# A helical minibinder against an Acinetobacter MarR regulator

The starting design is a 90-residue helical minibinder, modelled against a MarR family transcriptional regulator from Acinetobacter.

Target: MKHPLDNKTVDCFNSKYAVKHGERMILVLKNIINKRGRTSMKEVQGWIGISSSASGTFVRQLIAAGYLETNSKRPVSLKATEKAKQLFGVAA

Starting design: MSYSKDLIASLIAYDLMKGGKGDPEIEKIFQEVVDLLEQPLSELEILKKLRELFNEAVRLAKEKGIKIEYEYVFRAIEEAIKEAEEEAAQ

In silico complex, binder last:
Amino acid sequence: MKHPLDNKTVDCFNSKYAVKHGERMILVLKNIINKRGRTSMKEVQGWIGISSSASGTFVRQLIAAGYLETNSKRPVSLKATEKAKQLFGVAA
Amino acid sequence: MSYSKDLIASLIAYDLMKGGKGDPEIEKIFQEVVDLLEQPLSELEILKKLRELFNEAVRLAKEKGIKIEYEYVFRAIEEAIKEAEEEAAQ
């Protein structure tokens, strides 16, 4: 089941999805940090198993929070920022 | 920038429910996190209250012998608070 993806507050705050959203955040950030090189949107979608649109919205949230950066719009290529590496790169 | 509280709250929710699901005191704090995000408070105030709630949850987990990883969550919270403070000063 999917909620409208461009609503900036609803899906992140719903208790039904908050735990899964946090799980996805950790999975994506750790995978990108540990990956040599840059990461495609297809790889992210494959890791979290949701639609292309939902994956895009989620990635944009992580970019807006300063955890990810992108090269250009096509093909979208992702890399973890130094902030993300400092905060999540060692699972301590 | 306005999404930091959402991601922090989601991170806290995951961390608490990973080890503390089924414990009524931990689940109460989880519900307080969810409810906090609906309040008409600033980004900074919500982040500070999230820090308080997570502190209490960690204290309870330690008392109950529930193992949770908490240091990375606090690092994320403090960085988000720092950023929100810098934005509020502008």

Binder helix 1 runs through the middle of the interface, setting Leu7, Leu11 and Tyr14 against a largely nonpolar target surface that includes Met25, Ile26, Leu62 and Phe88. On one side, helix 2 meets target Phe13, Ser15 and Val19. On the other, helix 4 reaches target Lys83, Leu87 and Phe88.

All structures and changes in binding here come from computation, not experiment. Each variant is compared with its parent, the best design up to that point.

## Along helix 1

What happens when D15E lengthens an acidic side chain on binder helix 1?

Prediction: Predicted affinity is higher, and this variant becomes the parent. Neither Asp15 nor Glu15 holds a steady contact with the target. Binder Leu11 gains packing against target Met25, but the contacts offer no direct explanation.

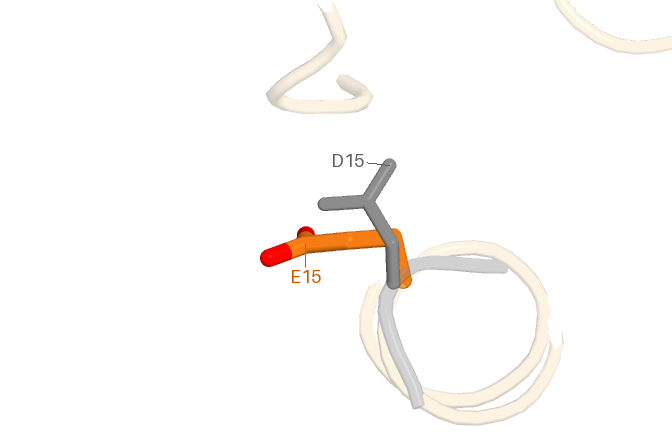
D15E, with the old side chain gray and the new one orange; target residues, blue in close-ups, are too distant to appear here. Throughout, dashed lines are the polar contacts of just the one model drawn; the discussion ignores those that don't recur across predictions.

How does the binder respond to L11Y, which puts an aromatic ring midway along helix 1?

Prediction: The variant has much lower predicted affinity. In the parent, Leu11 rests against target Met25 and Ile26; with Tyr11, the binder cannot be placed reliably. Tyrosine's bulk and polar hydroxyl probably suit this hydrophobic patch poorly.

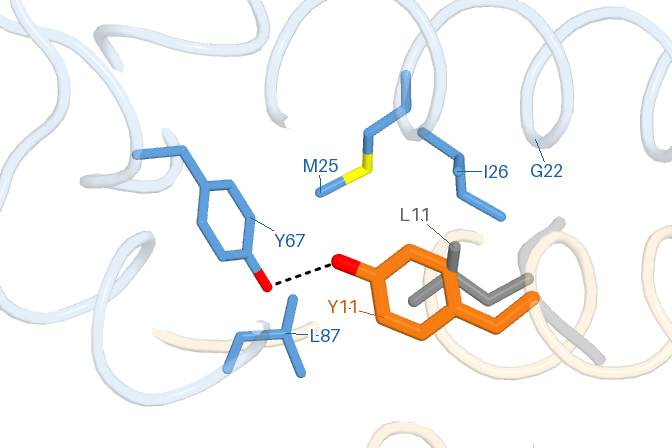
L11Y among target Gly22, Met25, Ile26, Tyr67 and Leu87.

What follows when S10A removes a hydroxyl from helix 1?

Prediction: Predicted affinity is lower. Binder Ser10 lies against target His21, whereas Ala10 meets target Gly22 in a shifted pose. Binder Ala9, Val34 and Leu37 all lose contact with target Phe13. The hydroxyl may help keep the helix in register.

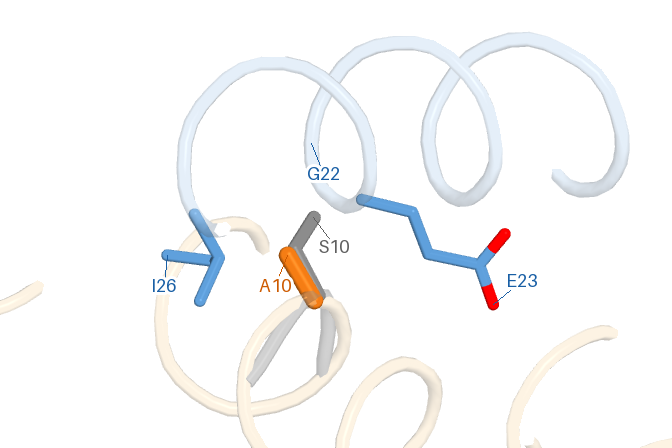
S10A near target Gly22, Glu23 and Ile26, with the parent laid onto the new pose.

And if S10Y places a hydroxyl on a large ring at that position?

Prediction: This gives far lower predicted affinity. The parent's fit against target His21 gives way to no dependable binding arrangement. Taken with the alanine result, this suggests that the position needs a side chain both small and polar.

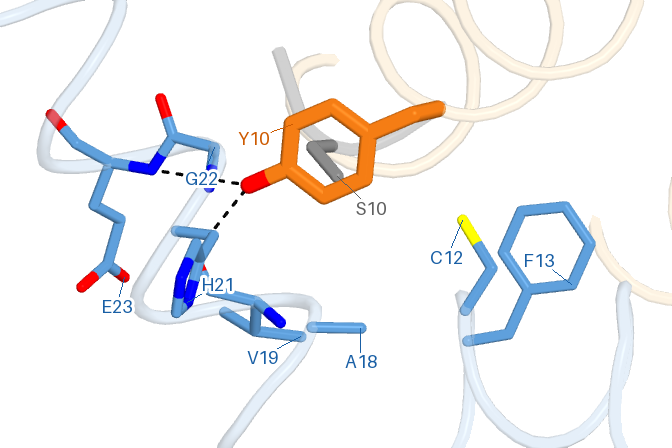
S10Y with target residues including Phe13, Ala18, His21 and Gly22.

## Helices 2 and 4 alongside helix 1

What comes of pairing M17N on helix 1 with F30L on helix 2?

Prediction: Together they give higher predicted affinity, and both are carried forward. Binder Asn17 touches target Val19 as Met17 did, while Leu30 meets target Ser15 where Phe30 met Val19. Binder Tyr3 loses contact with target Ala64. Smaller side chains may fit more easily around Val19, though neither substitution can be credited alone.

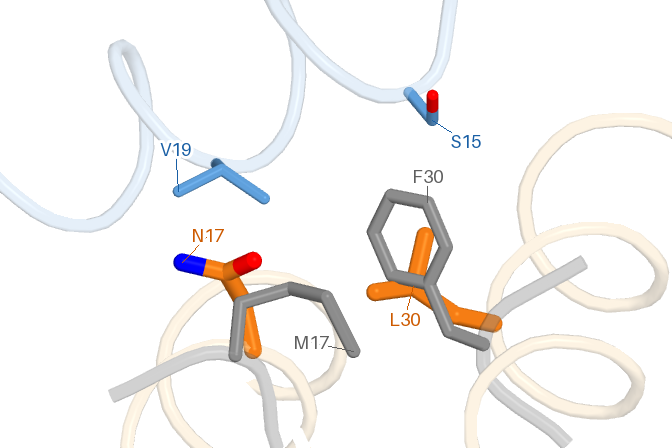
M17N and F30L beside target Ser15 and Val19.

How does E79I, exchanging an acid for a branched hydrocarbon on helix 4, fare?

Prediction: Predicted affinity is higher, so Ile79 joins the parent. Glu79 only grazes target Lys83, but Ile79 packs against both Lys83 and Leu87. Binder Tyr3 also regains target Ala64. Isoleucine plausibly complements the leucine and the nonpolar stem of the lysine.

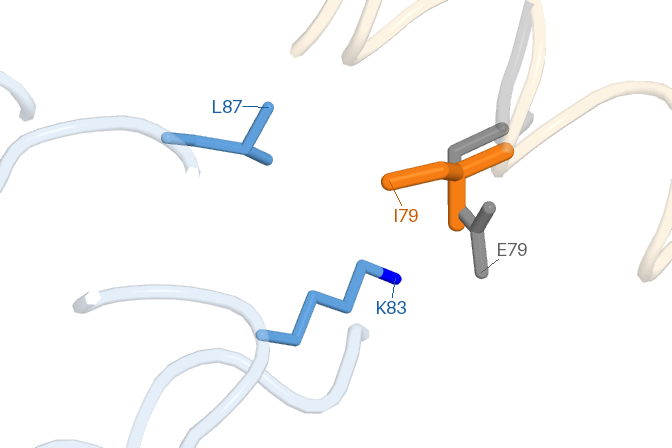
E79I beside target Lys83 and Leu87.

What results when L11R adds a charge to helix 1 and R75E reverses one on helix 4?

Prediction: The pair has much lower predicted affinity, and no trustworthy pose emerges. In the parent, Leu11 nestles among target Met25, Ile26 and Phe88, while Arg75 only brushes target Gln86 and Leu87. Burying a charge at position 11 is a likely cost, but its effect cannot be separated from that of R75E.

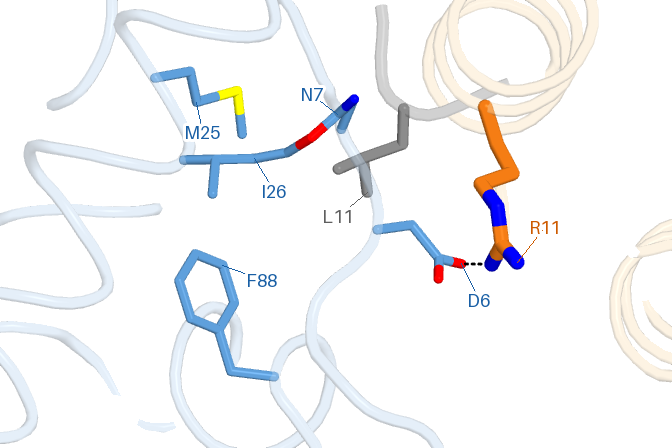
L11R with target residues including Met25, Ile26 and Phe88.

What does V34S, a change to a small polar residue on helix 2, do?

Prediction: Predicted affinity is far lower. Val34 sits against target Asn14 and Ser15, whereas Ser34 has no lasting contact. Binder Leu11, Leu30 and Ile79 lose target Phe88, Ser15 and Leu87, respectively. New contacts from binder Tyr72 and Arg75 do not compensate. Valine's bulk seems to brace the wider interface.

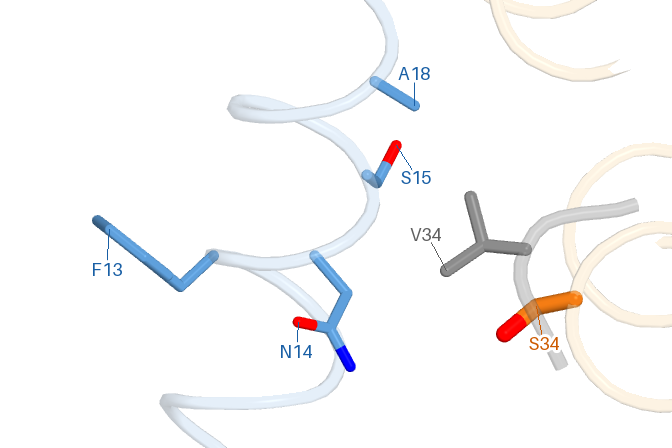
V34S near target Phe13, Asn14, Ser15 and Ala18.

What is the effect of E83Q, which turns an acid on helix 4 into an amide?

Prediction: The result is lower predicted affinity. Binder Glu83 forms a salt bridge with target Lys83. Gln83 makes no steady contact, and the binder adopts a different pose. Because the two side chains are similar in size, the missing charge is the likely cause.

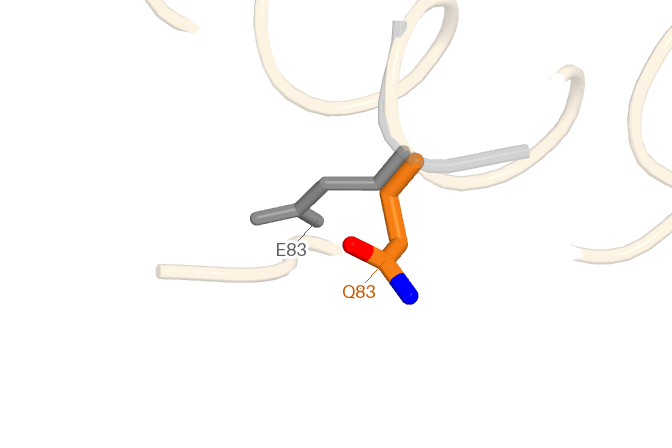
E83Q, with the parent laid onto the new pose and no target residue near enough to draw.

## The helix 1 face and its neighbors

How does L7E, placing an acid early in helix 1, compare with the parent?

Prediction: Its predicted affinity is much lower. Leu7 fits against target Met25, Leu62 and Tyr67. Glu7 keeps only Tyr67 of these, adding a hydrogen bond to it and a salt bridge to target Lys83. The binder's N-terminal residues find new contacts, but Ser10 loses target His21 and Leu11 loses target Phe88. The added polar bonds apparently cannot replace the hydrophobic packing.

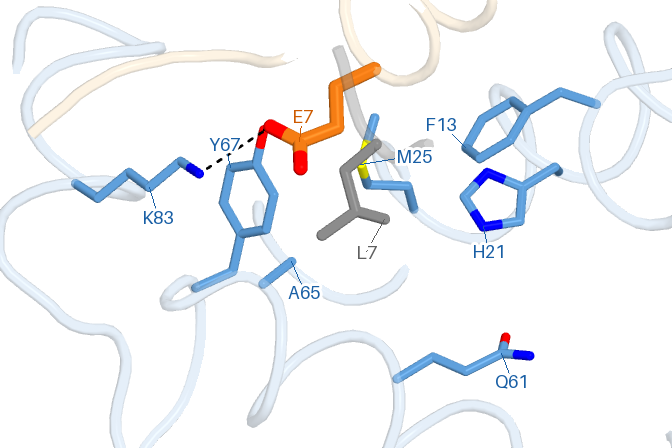
L7E with target residues including Met25, Tyr67 and Lys83.

What happens when Y14L on helix 1 and Y72F on helix 4 replace two tyrosines?

Prediction: Predicted affinity ends up far lower. Tyr14 spans target Gly22, Glu23 and Ile26, while Leu14 no longer reaches Ile26. Phe72 keeps the contact with target Phe88 and adds Ile26 and Leu87, yet binder Leu11 loses Phe88. Glycine leaves room on a helix surface that a flat ring can cover, so losing Tyr14 may matter, although this variant does not isolate it.

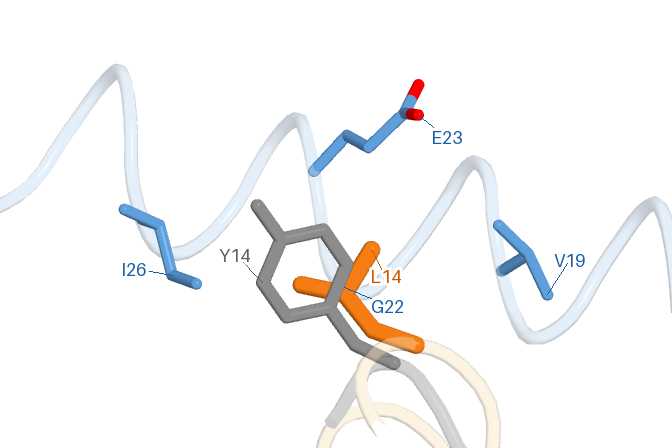
Y14L against target Val19, Gly22, Glu23 and Ile26.

Where does V34I, which adds one carbon on helix 2, leave the design?

Prediction: Predicted affinity is essentially unchanged, and the parent keeps Val34. Ile34 retains target Asn14 and Ser15 and also reaches Phe13, while binder Tyr3 loses target Ala64. Either branched nonpolar residue appears to supply the packing that serine lacks.

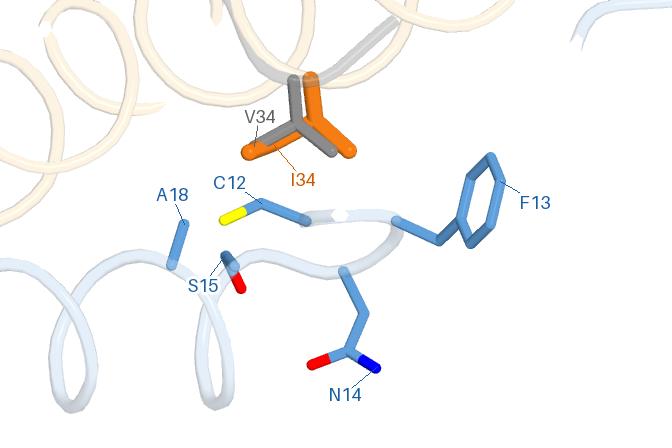
V34I with target Cys12, Phe13, Asn14, Ser15 and Ala18.

What does N17E, a longer and charged side chain on helix 1, bring?

Prediction: It brings lower predicted affinity. Both Asn17 and Glu17 touch target Val19. Elsewhere, binder Tyr72 gains target Ile26, but Leu11 and Ile79 lose target Phe88 and Leu87, respectively. A charge may be less welcome beside valine than neutral asparagine or methionine, though the local contacts do not settle this.

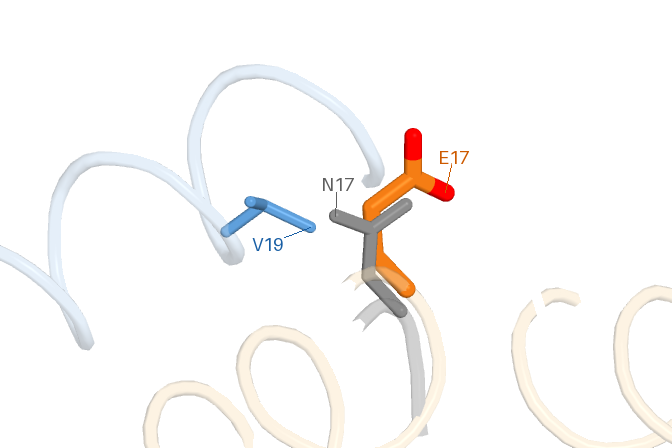
N17E next to target Val19.

How does Y14L fare when combined with E83S on helix 4?

Prediction: Predicted affinity is much lower, with no credible placement of the binder. The variant gives up both the ring that covers target Gly22, Glu23 and Ile26 and the acid that pairs with target Lys83. Both losses could contribute, in unknown shares.

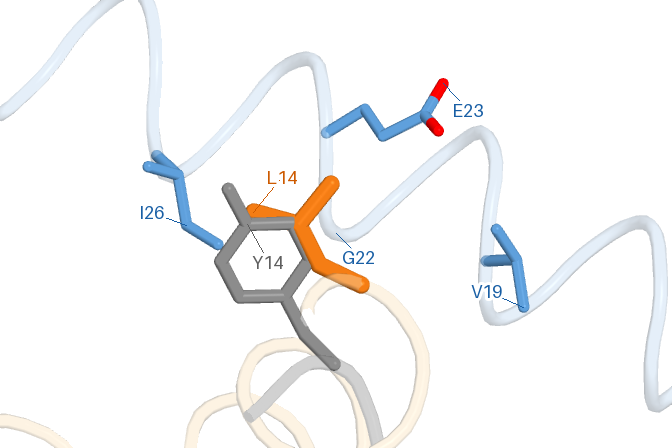
Y14L with target Val19, Gly22, Glu23 and Ile26.

What follows when I8V shortens a helix 1 side chain and Y72W enlarges a helix 4 ring?

Prediction: The combination yields far lower predicted affinity. Ile8 only skims target Tyr67, and Val8 has no stable contact. Trp72 extends beyond target Phe88 to Ile26 and Leu87, but binder Tyr3, Leu11 and Ile79 lose target Ala64, Phe88 and Leu87, respectively. The larger ring may displace its neighbors, although I8V could share responsibility.

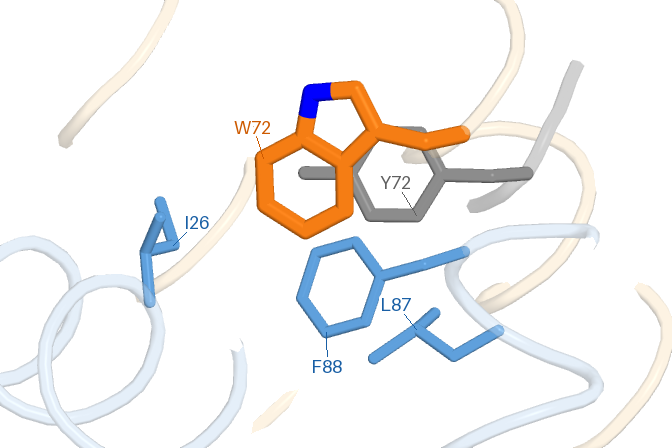
Y72W beside target Ile26, Leu87 and Phe88.

What is the effect of M1S, which puts a small polar residue at the binder's N-terminus?

Prediction: Predicted affinity is higher, and the substitution is kept. Met1 has no consistent contact with the target, while Ser1 donates a hydrogen bond to the backbone of target Ala64. This may tether the loop leading into helix 1.

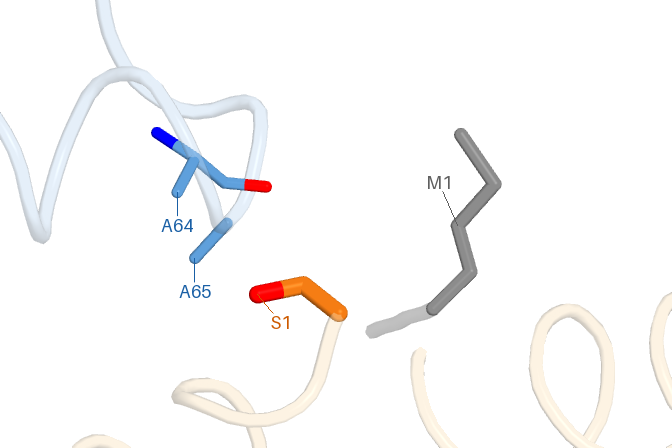
M1S near target Ala64 and Ala65, with the parent laid onto the new pose.

## The whole interface

The best design of the series carries M1S, D15E, M17N, F30L and E79I. Its predicted affinity is much higher than that of the starting design, and its interface is modelled with confidence.

Final design: SSYSKDLIASLIAYELNKGGKGDPEIEKILQEVVDLLEQPLSELEILKKLRELFNEAVRLAKEKGIKIEYEYVFRAIEIAIKEAEEEAAQ

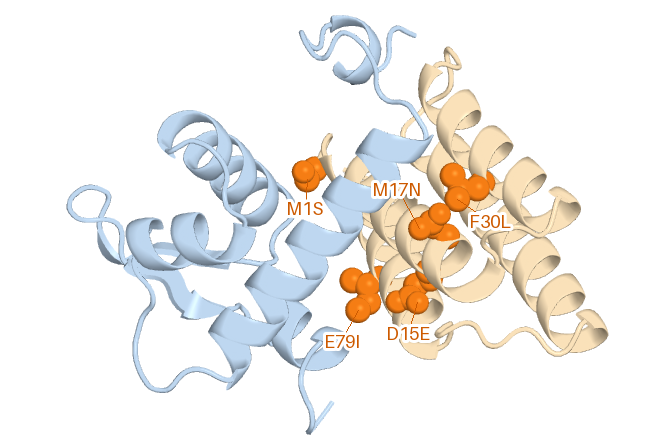
The final complex, with the target pale blue, the binder pale orange and side chains that differ from the start as orange spheres.

The predictions favor a hydrophobic center on binder helix 1: Leu7 against target Met25, Leu62 and Tyr67, and Leu11 against target Met25, Ile26 and Phe88. Between them belongs a small polar residue, Ser10, which hydrogen-bonds to target His21 in the final model. Tyrosines at binder positions 14 and 72 look worth keeping, although the evidence comes only from paired substitutions.

Around that center, the favored binder has valine or isoleucine at position 34, a nonpolar Ile79 against target Leu87, and an acid at position 83 for target Lys83. Ser1, Glu15 and the Asn17 and Leu30 pair also raise predicted affinity. The predictions argue against charge in the hydrophobic center, bulky rings at binder positions 10 and 11, an acid at 17 and serine at 34. Added contacts appear to help little when they come at the expense of the central packing.